The target is a thymidine kinase from Actinomycetes, an enzyme that phosphorylates thymidine.

Target sequence: MAKLHFRYAAMNAGKSVALLQVGHNYESLGKQILIVKPAVDSKGGDRVVSRLGVERPVDFLWVDGEKLPAEEAKLDVILVDEAQFLSSRQVNELLDVAVRVGITVIAYGLRTDFRGDNFPGAARLLSVAHEIEEIRTLCRCGSKATMNLRKVAGTPVFDGDQVAIDDGSVEYESVCAACHQRERTTAGASWD

Starting design, a 92-residue helical minibinder: MKKEIRKVKKLIEKFEKTMKELRKGLAKFLVEKSEKISKAIKNGGPEEDIRADIFNIRQTLEEFIEFLSNLKRNLKRLERELKKLERELKKQ

Backbone model:
């Protein structure tokens, strides 16, 4: 009955906007929701922030190793922001909550990083989620965007840490595979 | 019953506040993006970059409109629930 959903998209595809809308929909139906975010980076803080300027507090900033407080409140839905940063253990706990406790869980996040490699939380969600959906966005070329291009001072890069320090010089653009490959070739980088 | 009515009223106020903030955000977004595109055109910026900016603006505007539409639908639902609860309270 209750399921674990993974809704993934490229960067800047409105994942947080979708989360907030779904939250409002459930609340307007009298449902109790819990908004969760992994506690892996202080930059986003304890808020869900959308590009539309609408934001709200996270209900539970989830440190790996802590138990999700699913049974203490009579919850109908758990919404997870930045789910790609969850550990496999945290994802397994979300699955357990959905199956055993009967709480609907909807996890929003990225599938892959700027190199095209998966994030650990996304990999686990792709393995165990009952429902997997792509939030579609478009590349500047008009094709479906499936990858992220990391830019440092406006220049595409293809190496570096999966999670970059955001000092204001790092930007991301959602692109199709062809555009990503073209930029990689132009920069002289290989897939390997 | 009175507790439920207070909860619904509080939620209606929350959604109305969010709609107000969203409208302000839309107006600000339009001003900022209009200035950005105008500057890029005046400075002879690459067509590809201008096209990407226009694409991003369109996507963001659709998100604004969808969010507003969703909030309006949710408010209508809450207003009906409030009316129902108030009617039930009168029957006591």
């Amino acid at each position: 009955m209750a399921k674990l959903h993974f809704r993934y998209a490229a960067m800047n595809a409105g994942k947080s906007v979708a989360l907030l809308q779904v939250g409002h929909n459930y609340e307007s139906l009298g449902k109790q929701i819990l908004i969760v975010k992994p506690a892996v980076d202080s930059k986003g803080g304890d808020r869900v922030v959308s590009r539309l300027g609408v934001e709200r507090p996270v209900d539970f900033l989830w440190v790996d190793g802590e138990k999700l407080p699913a049974e203490e409140a009579k919850l109908d839905v758990i919404l997870v922001d930045e789910a790609q940063f969850l550990s496999s253990r945290q994802v397994n706990e979300l699955l357990d909550v959905a199956v055993r406790v009967g709480i609907t869980v909807i996890a929003y996040g990225l599938r892959t990083d700027f190199r095209g490699d998966n994030f650990p939380g996304a990999a686990r969600l792709l393995s165990v989620a009952h429902e997997i959906e792509e939030i579609r966005t478009l590349c500047r070329c008009g094709s479906k965007a499936t990858m992220n291009l990391r830019k440092v001072a406006g220049t595409p890069v293809f190496d570096g840490d999966q999670v970059a320090i955001d000092d204001g010089s790092v930007e991301y653009e959602s692109v199709c595979a062809a555009c990503h490959q073209r930029e990689r070739t132009t920069a002289g980088a290989s897939w390997d | 019953m009175k507790k439920e009515i207070r909860k619904v009223k509080k939620l209606i106020e929350k959604f109305e506040k969010t709609m107000k903030e969203l409208r302000k955000g839309l107006a600000k977004f339009l001003v900022e993006k209009s200035e950005k595109i105008s500057k890029a055109i005046k400075n002879g910026g690459p067509e590809e970059d201008i096209r990407a900016d226009i694409f991003n603006i369109r996507q963001t505007l659709e998100e604004f409109i969808e969010f507003l539409s969703n909030l309006k639908r949710n408010l209508k639902r809450l207003e009906r629930e409030l009316k129902k609860l108030e009617r039930e309270l009168k029957k006591q």

The site on the target includes a helix running from Val17 to Leu29, a patch formed by Arg51, Leu52 and Val54, and a loop around Arg140. All structures and outcomes here are model predictions, untested by experiment. Changes are made to the current lead, initially the starting design. Below, residues belong to the binder unless marked as the target's.

Q: What is the expected binding outcome of Lys7Arg?

A: Likely comparable to the current lead, which stays. In the first helix, lysine makes no steady contact, and arginine only grazes target Glu27 and Gly30.

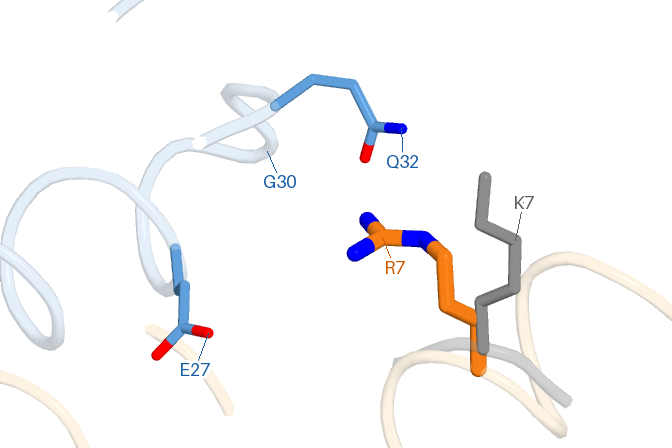
Lys7Arg near target Glu27, Gly30 and Gln32, with the old side chain gray, the new orange and target residues blue. The close-ups each come from a single predicted structure, whose polar contacts are dashed; a bond that most other predictions lack is treated as absent in the text.

Q: Following Thr18Asp, how does binding compare?

A: It is predicted to be better, and this design becomes the current lead. Threonine, in the first helix, rests on target Val54. Aspartate keeps that contact and also packs against and hydrogen-bonds to target His24, a plausible source of the gain.

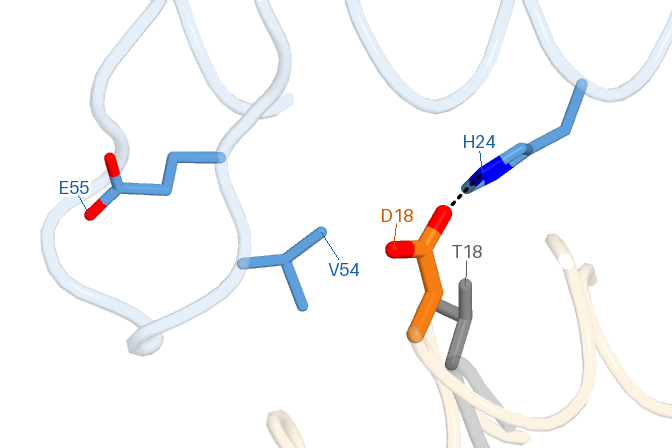
Thr18Asp with target His24, Val54 and Glu55.

Q: Does Lys7Ser + Lys14Asp + Leu71Ala leave binding better or worse?

A: Far worse in the model, which cannot place the binder reliably. Lys14 had formed a salt bridge with target Glu27, which aspartate could repel, and Leu71 in the second helix had covered target His24. Position 7 had little contact, but no change is isolated.

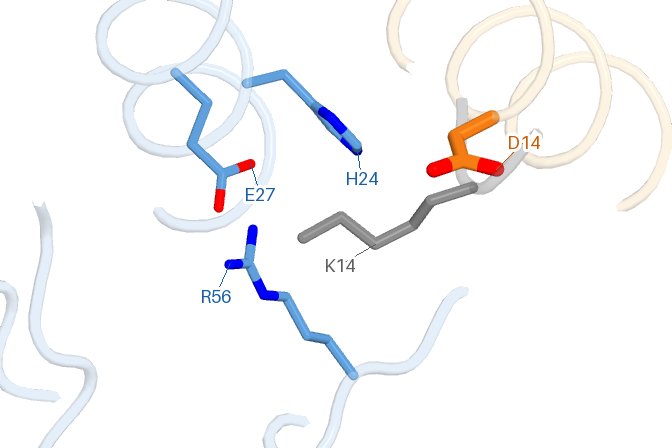
Lys14Asp with target His24, Glu27 and Arg56.

Q: Does Leu22Phe reduce affinity?

A: Yes, predicted affinity decreases. Both side chains lie on target Leu52 and Val54, but with the ring present, Glu63 and Phe64 leave target Leu52 and Phe67 leaves target Leu20. The extra bulk may displace the second helix.

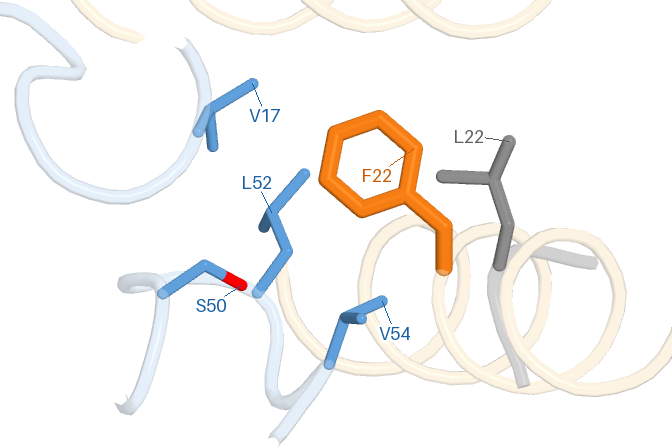
Leu22Phe with target Val17, Leu52 and Val54.

Q: What outcome is expected from Phe67Gln + Asn74Gly + Arg77Pro?

A: Binding is likely much impaired. Phe67 spans target Val17, Leu20, Gln21, His24, Leu52 and Val54, whereas glutamine keeps only Val17. Asn74's hydrogen bonds to target Asn25 and Ser28 vanish, as does Arg77's to that serine. Glycine and proline may also destabilize the second helix.

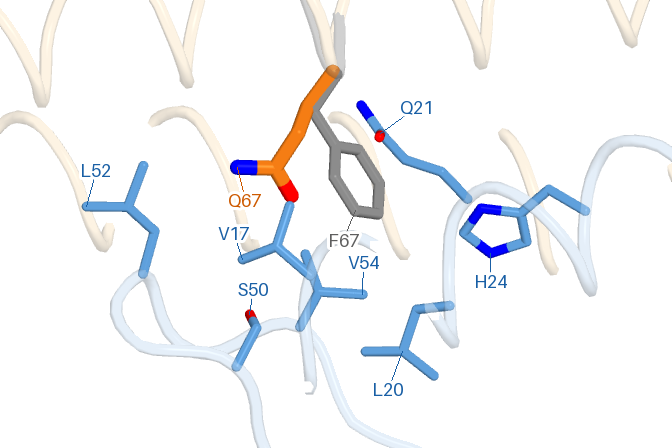
Phe67Gln with target Val17, Leu20, Gln21 and His24.

Q: How does the binder compare after Lys14Glu + Asp18Gln + Phe67His + Arg77Ser?

A: It is predicted to bind far worse. Gln18 still hydrogen-bonds to target His24, but Glu14 loses the bridge to target Glu27, His67 gives up target Gln21, His24 and Leu52, and Ser77 hardly reaches target Ser28. These losses may add up.

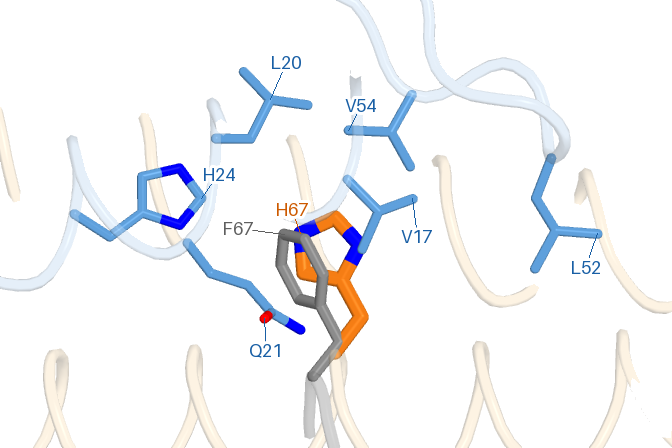
Phe67His with target Val17, Leu20, His24 and Val54.

Q: Is binding better or worse with Leu26Phe + Glu48Lys + Glu66Ser?

A: Better, by prediction, making this the current lead. Phe26 reaches target Leu52, where leucine had no steady contact. Position 48, formerly just brushing target Arg140, now hydrogen-bonds to it through backbone and forms a salt bridge with target Glu183, despite the arginine's like charge. Ser66 turns a glancing contact with target Gln21 into a hydrogen bond. Any of these could contribute.

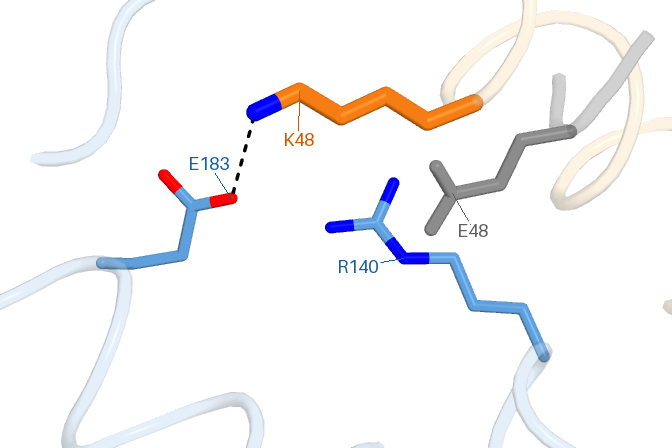
Glu48Lys with target Arg140 and Glu183.

Q: Does Phe26Leu + Glu63Gln + Leu78Val reduce affinity?

A: Yes, computed affinity falls sharply. The smaller Leu26 and Val78 retreat from target Leu52 and Ser28, respectively. Neutral Gln63 loses the salt bridge with target Arg51 and shifts its hydrogen bond from the backbone of target Gly14 to that of Asn12.

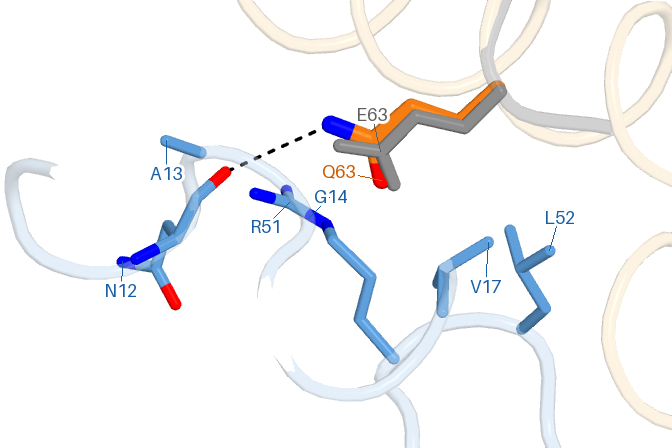
Glu63Gln with target Asn12, Gly14 and Arg51.

Q: What is the expected outcome of Asn70Thr?

A: Binding is likely impaired. From the second helix, asparagine hydrogen-bonds to both target Asn25 and the backbone of target Gln21. Threonine bonds only to the glutamine, probably being too short to link the two.

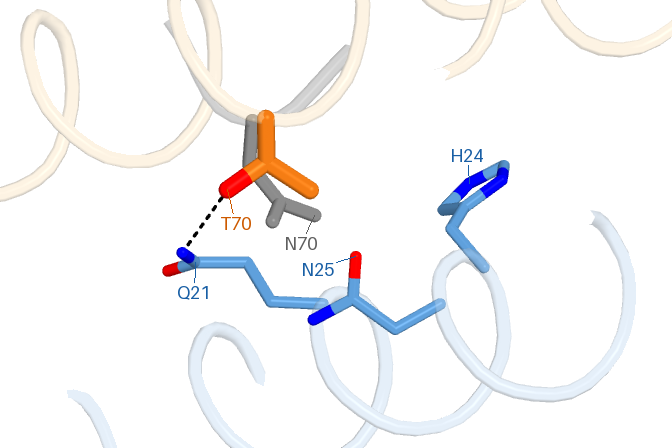
Asn70Thr with target Gln21, His24 and Asn25.

Q: Following Lys7Arg + Phe55Tyr + Asn56Asp + Gln59Asn, how does binding compare?

A: It is modelled as better, and this becomes the current lead. Tyr55 extends the ring's coverage from target Leu138 and Cys139 to Arg140 and Gly142. Asp56 turns a faint contact with target Arg51 into a salt bridge. Asn59 keeps a hydrogen bond to target Thr137 and adds one to the target's Leu138 backbone. Lys7Arg made little difference alone, so the gain probably lies among the other three.

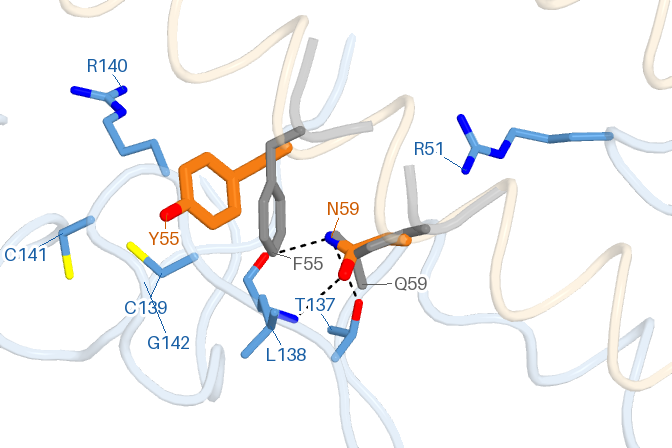
Phe55Tyr and Gln59Asn with target Thr137, Leu138, Cys139, Arg140 and Gly142.

Q: Does Lys48Tyr + Leu71Ala + Asn74Asp leave binding better or worse?

A: Far worse, the model predicts. Tyr48 rests on target Arg140 but forfeits the bridge to target Glu183, and Ala71 scarcely reaches target His24. Asp74 retains the hydrogen bonds to target Asn25 and Ser28 and gains contact, which apparently does not compensate.

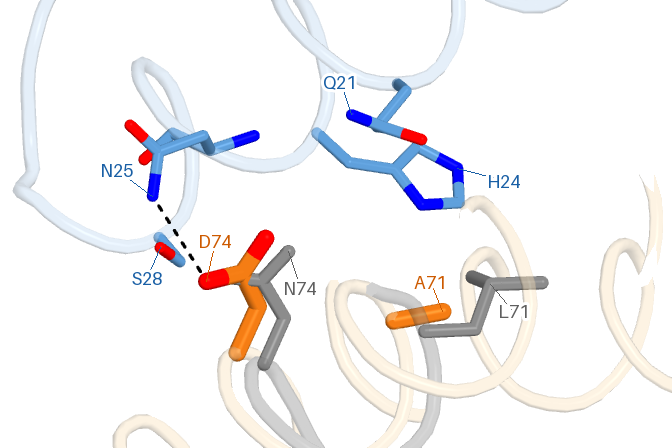
Asn74Asp and Leu71Ala with target His24, Asn25 and Ser28.

Q: Does Gly25Ile reduce affinity?

A: Yes, predicted affinity drops steeply. Glycine in the first helix only skims target Arg51, Leu52 and Gly53. Isoleucine presses on the last two, while Phe26 loses target Leu52 and Asp18 stops packing on target His24. There seems to be no room for a large side chain.

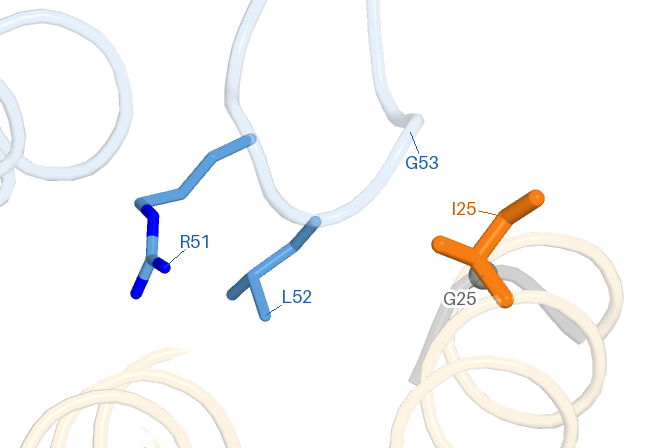
Gly25Ile with target Arg51, Leu52 and Gly53.

Q: What outcome is expected from Phe15Leu + Phe67Tyr + Asn70Thr?

A: Binding is likely much impaired. Leu15 still meets target His24, but Tyr67 loses it, and Thr70 again drops the bond to target Asn25. Asn70Thr alone cost less in an earlier lead, suggesting that the other changes add to the harm.

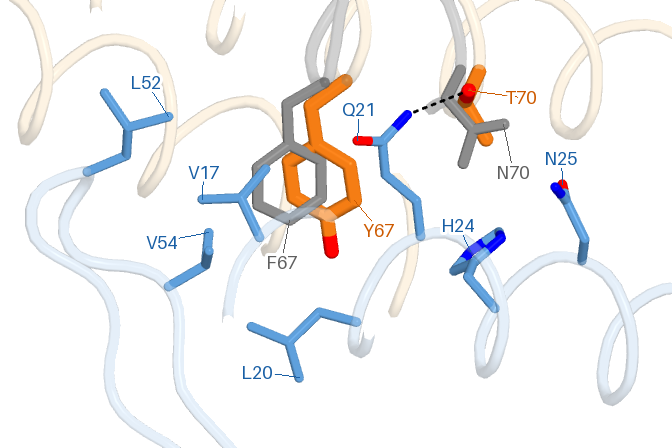
Phe67Tyr and Asn70Thr with target Gln21, His24 and Asn25.

Q: How does the binder compare after Lys14Ser + Phe15His + Glu63Asp?

A: It is expected to bind worse. His15 keeps contact with target His24 and adds a hydrogen bond. However, Ser14 cannot form the salt bridge with target Glu27, and the shorter Asp63 loses the bond to the target's Gly14 backbone.

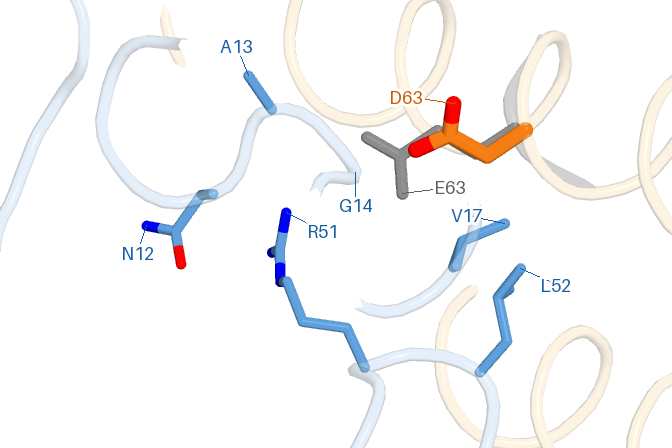
Glu63Asp with target Ala13, Gly14, Val17 and Leu52.

Q: Is binding better or worse with Lys14Arg + Phe29Asn + Leu78Phe?

A: Far worse by prediction, with no reliable binding arrangement. Lys14 had paired with target Glu27, Phe29 had grazed target Arg51, and Leu78 had rested on target Ser28. Arginine preserves the charge, and without dependable new contacts the cause remains unclear.

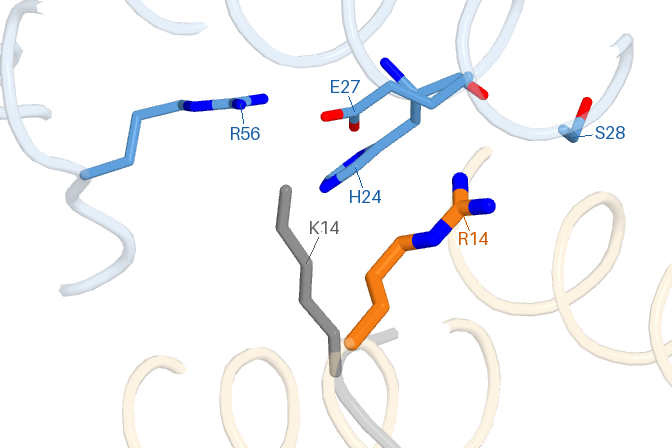
Lys14Arg, laid onto the earlier design's pose, with target His24, Glu27 and Arg56.

Q: Does Phe29Leu reduce affinity?

A: Yes, modelled affinity decreases. Both residues have only marginal contact near target Arg51, so direct contacts explain little. Phe26 loses target Leu52 and Tyr55 loses target Cys139, hinting that the ring helps position other side chains.

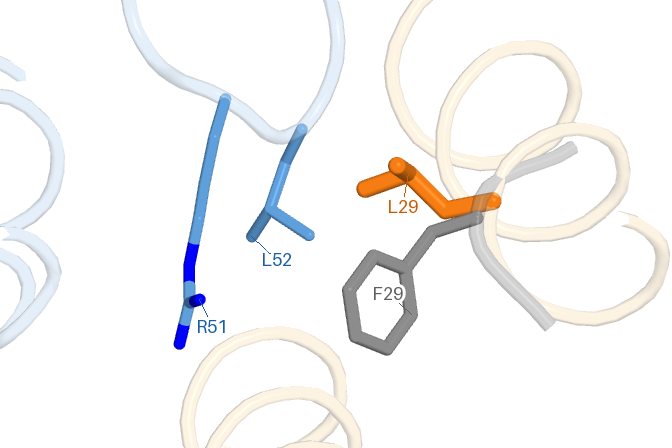
Phe29Leu with target Arg51 and Leu52.

Q: What is the expected outcome of Lys48Arg + Arg51Lys + Phe67Leu?

A: Likely comparable, so the current lead stays. Arg48 keeps the bridge to target Glu183 and packs against target Arg140, while Lys51 loses a hydrogen bond to that residue's backbone. Leu67 retains only target Val17 and Val54. That hydrophobic contact may suffice, or Arg48 may offset the losses.

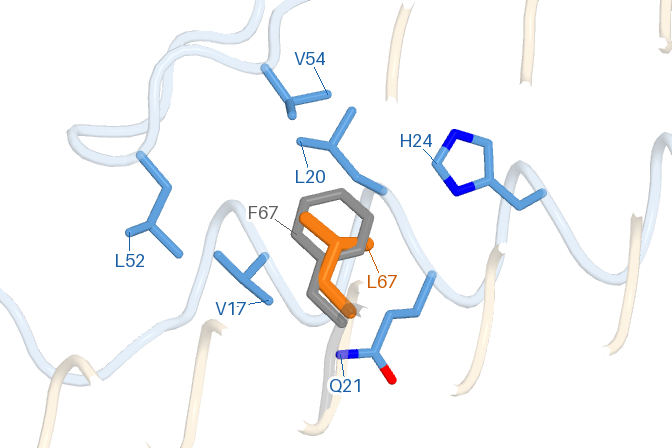
Phe67Leu with target Val17, Leu20, His24 and Val54.

Q: Following Phe15Ser, how does binding compare?

A: It is predicted to be far worse. Phenylalanine in the first helix lies against target His24, which serine hardly reaches. Leucine and histidine both kept that contact, so the loss of bulk is a likely cause.

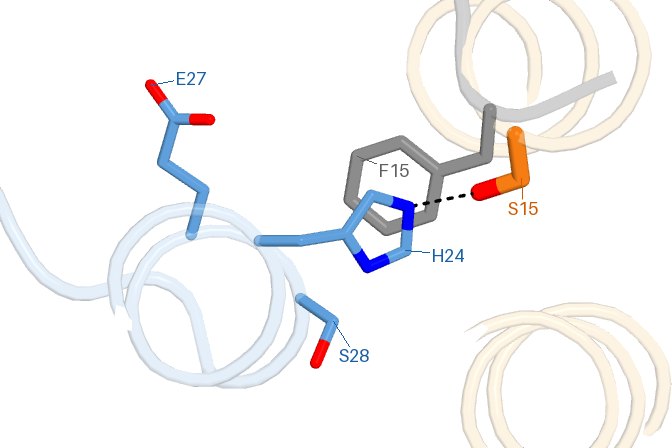
Phe15Ser with target His24, Glu27 and Ser28.

The best design overall carries Lys7Arg + Thr18Asp + Leu26Phe + Glu48Lys + Phe55Tyr + Asn56Asp + Gln59Asn + Glu66Ser. It is predicted to bind far better than the start, with a confidently modelled interface.

Final sequence: MKKEIRRVKKLIEKFEKDMKELRKGFAKFLVEKSEKISKAIKNGGPEKDIRADIYDIRNTLEEFISFLSNLKRNLKRLERELKKLERELKKQ

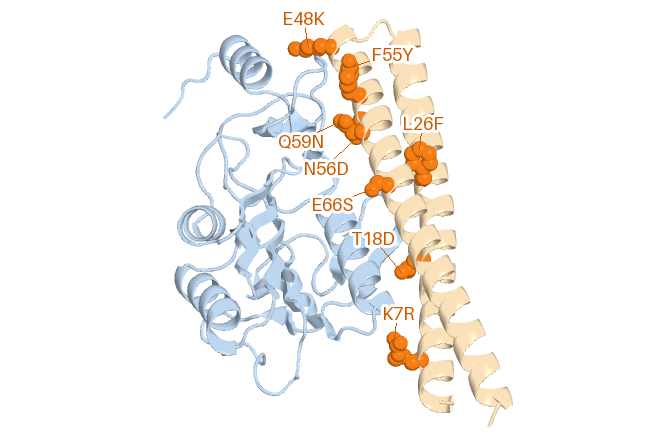
The final complex, with the target pale blue, the binder pale orange and side chains that differ from the start as orange spheres.

Along the target's helix, the predictions favor surrounding His24 with bulky Phe15 and Leu71 and hydrogen-bonding Asp18. Position 67 suits a hydrophobic side chain, phenylalanine or possibly leucine. Polar Ser66, Asn70, Asn74 and Arg77 serve target Gln21, Asn25 and Ser28. Around target Leu52, the predictions favor leucine at 22, glycine at 25 and aromatic rings at 26 and 29.

The favored designs also pair Lys14 with target Glu27, Asp56 with target Arg51, and a positive residue at 48 with target Glu183. Glu63 reaches the target's Gly14 backbone, while Tyr55 and Asn59 hold the target's loop around Leu138. Support for these comes from combined changes, so individual roles are less certain. The clearest things to avoid are added bulk at 22 or 25, a tiny residue at 15, leucine at 29 and threonine at 70.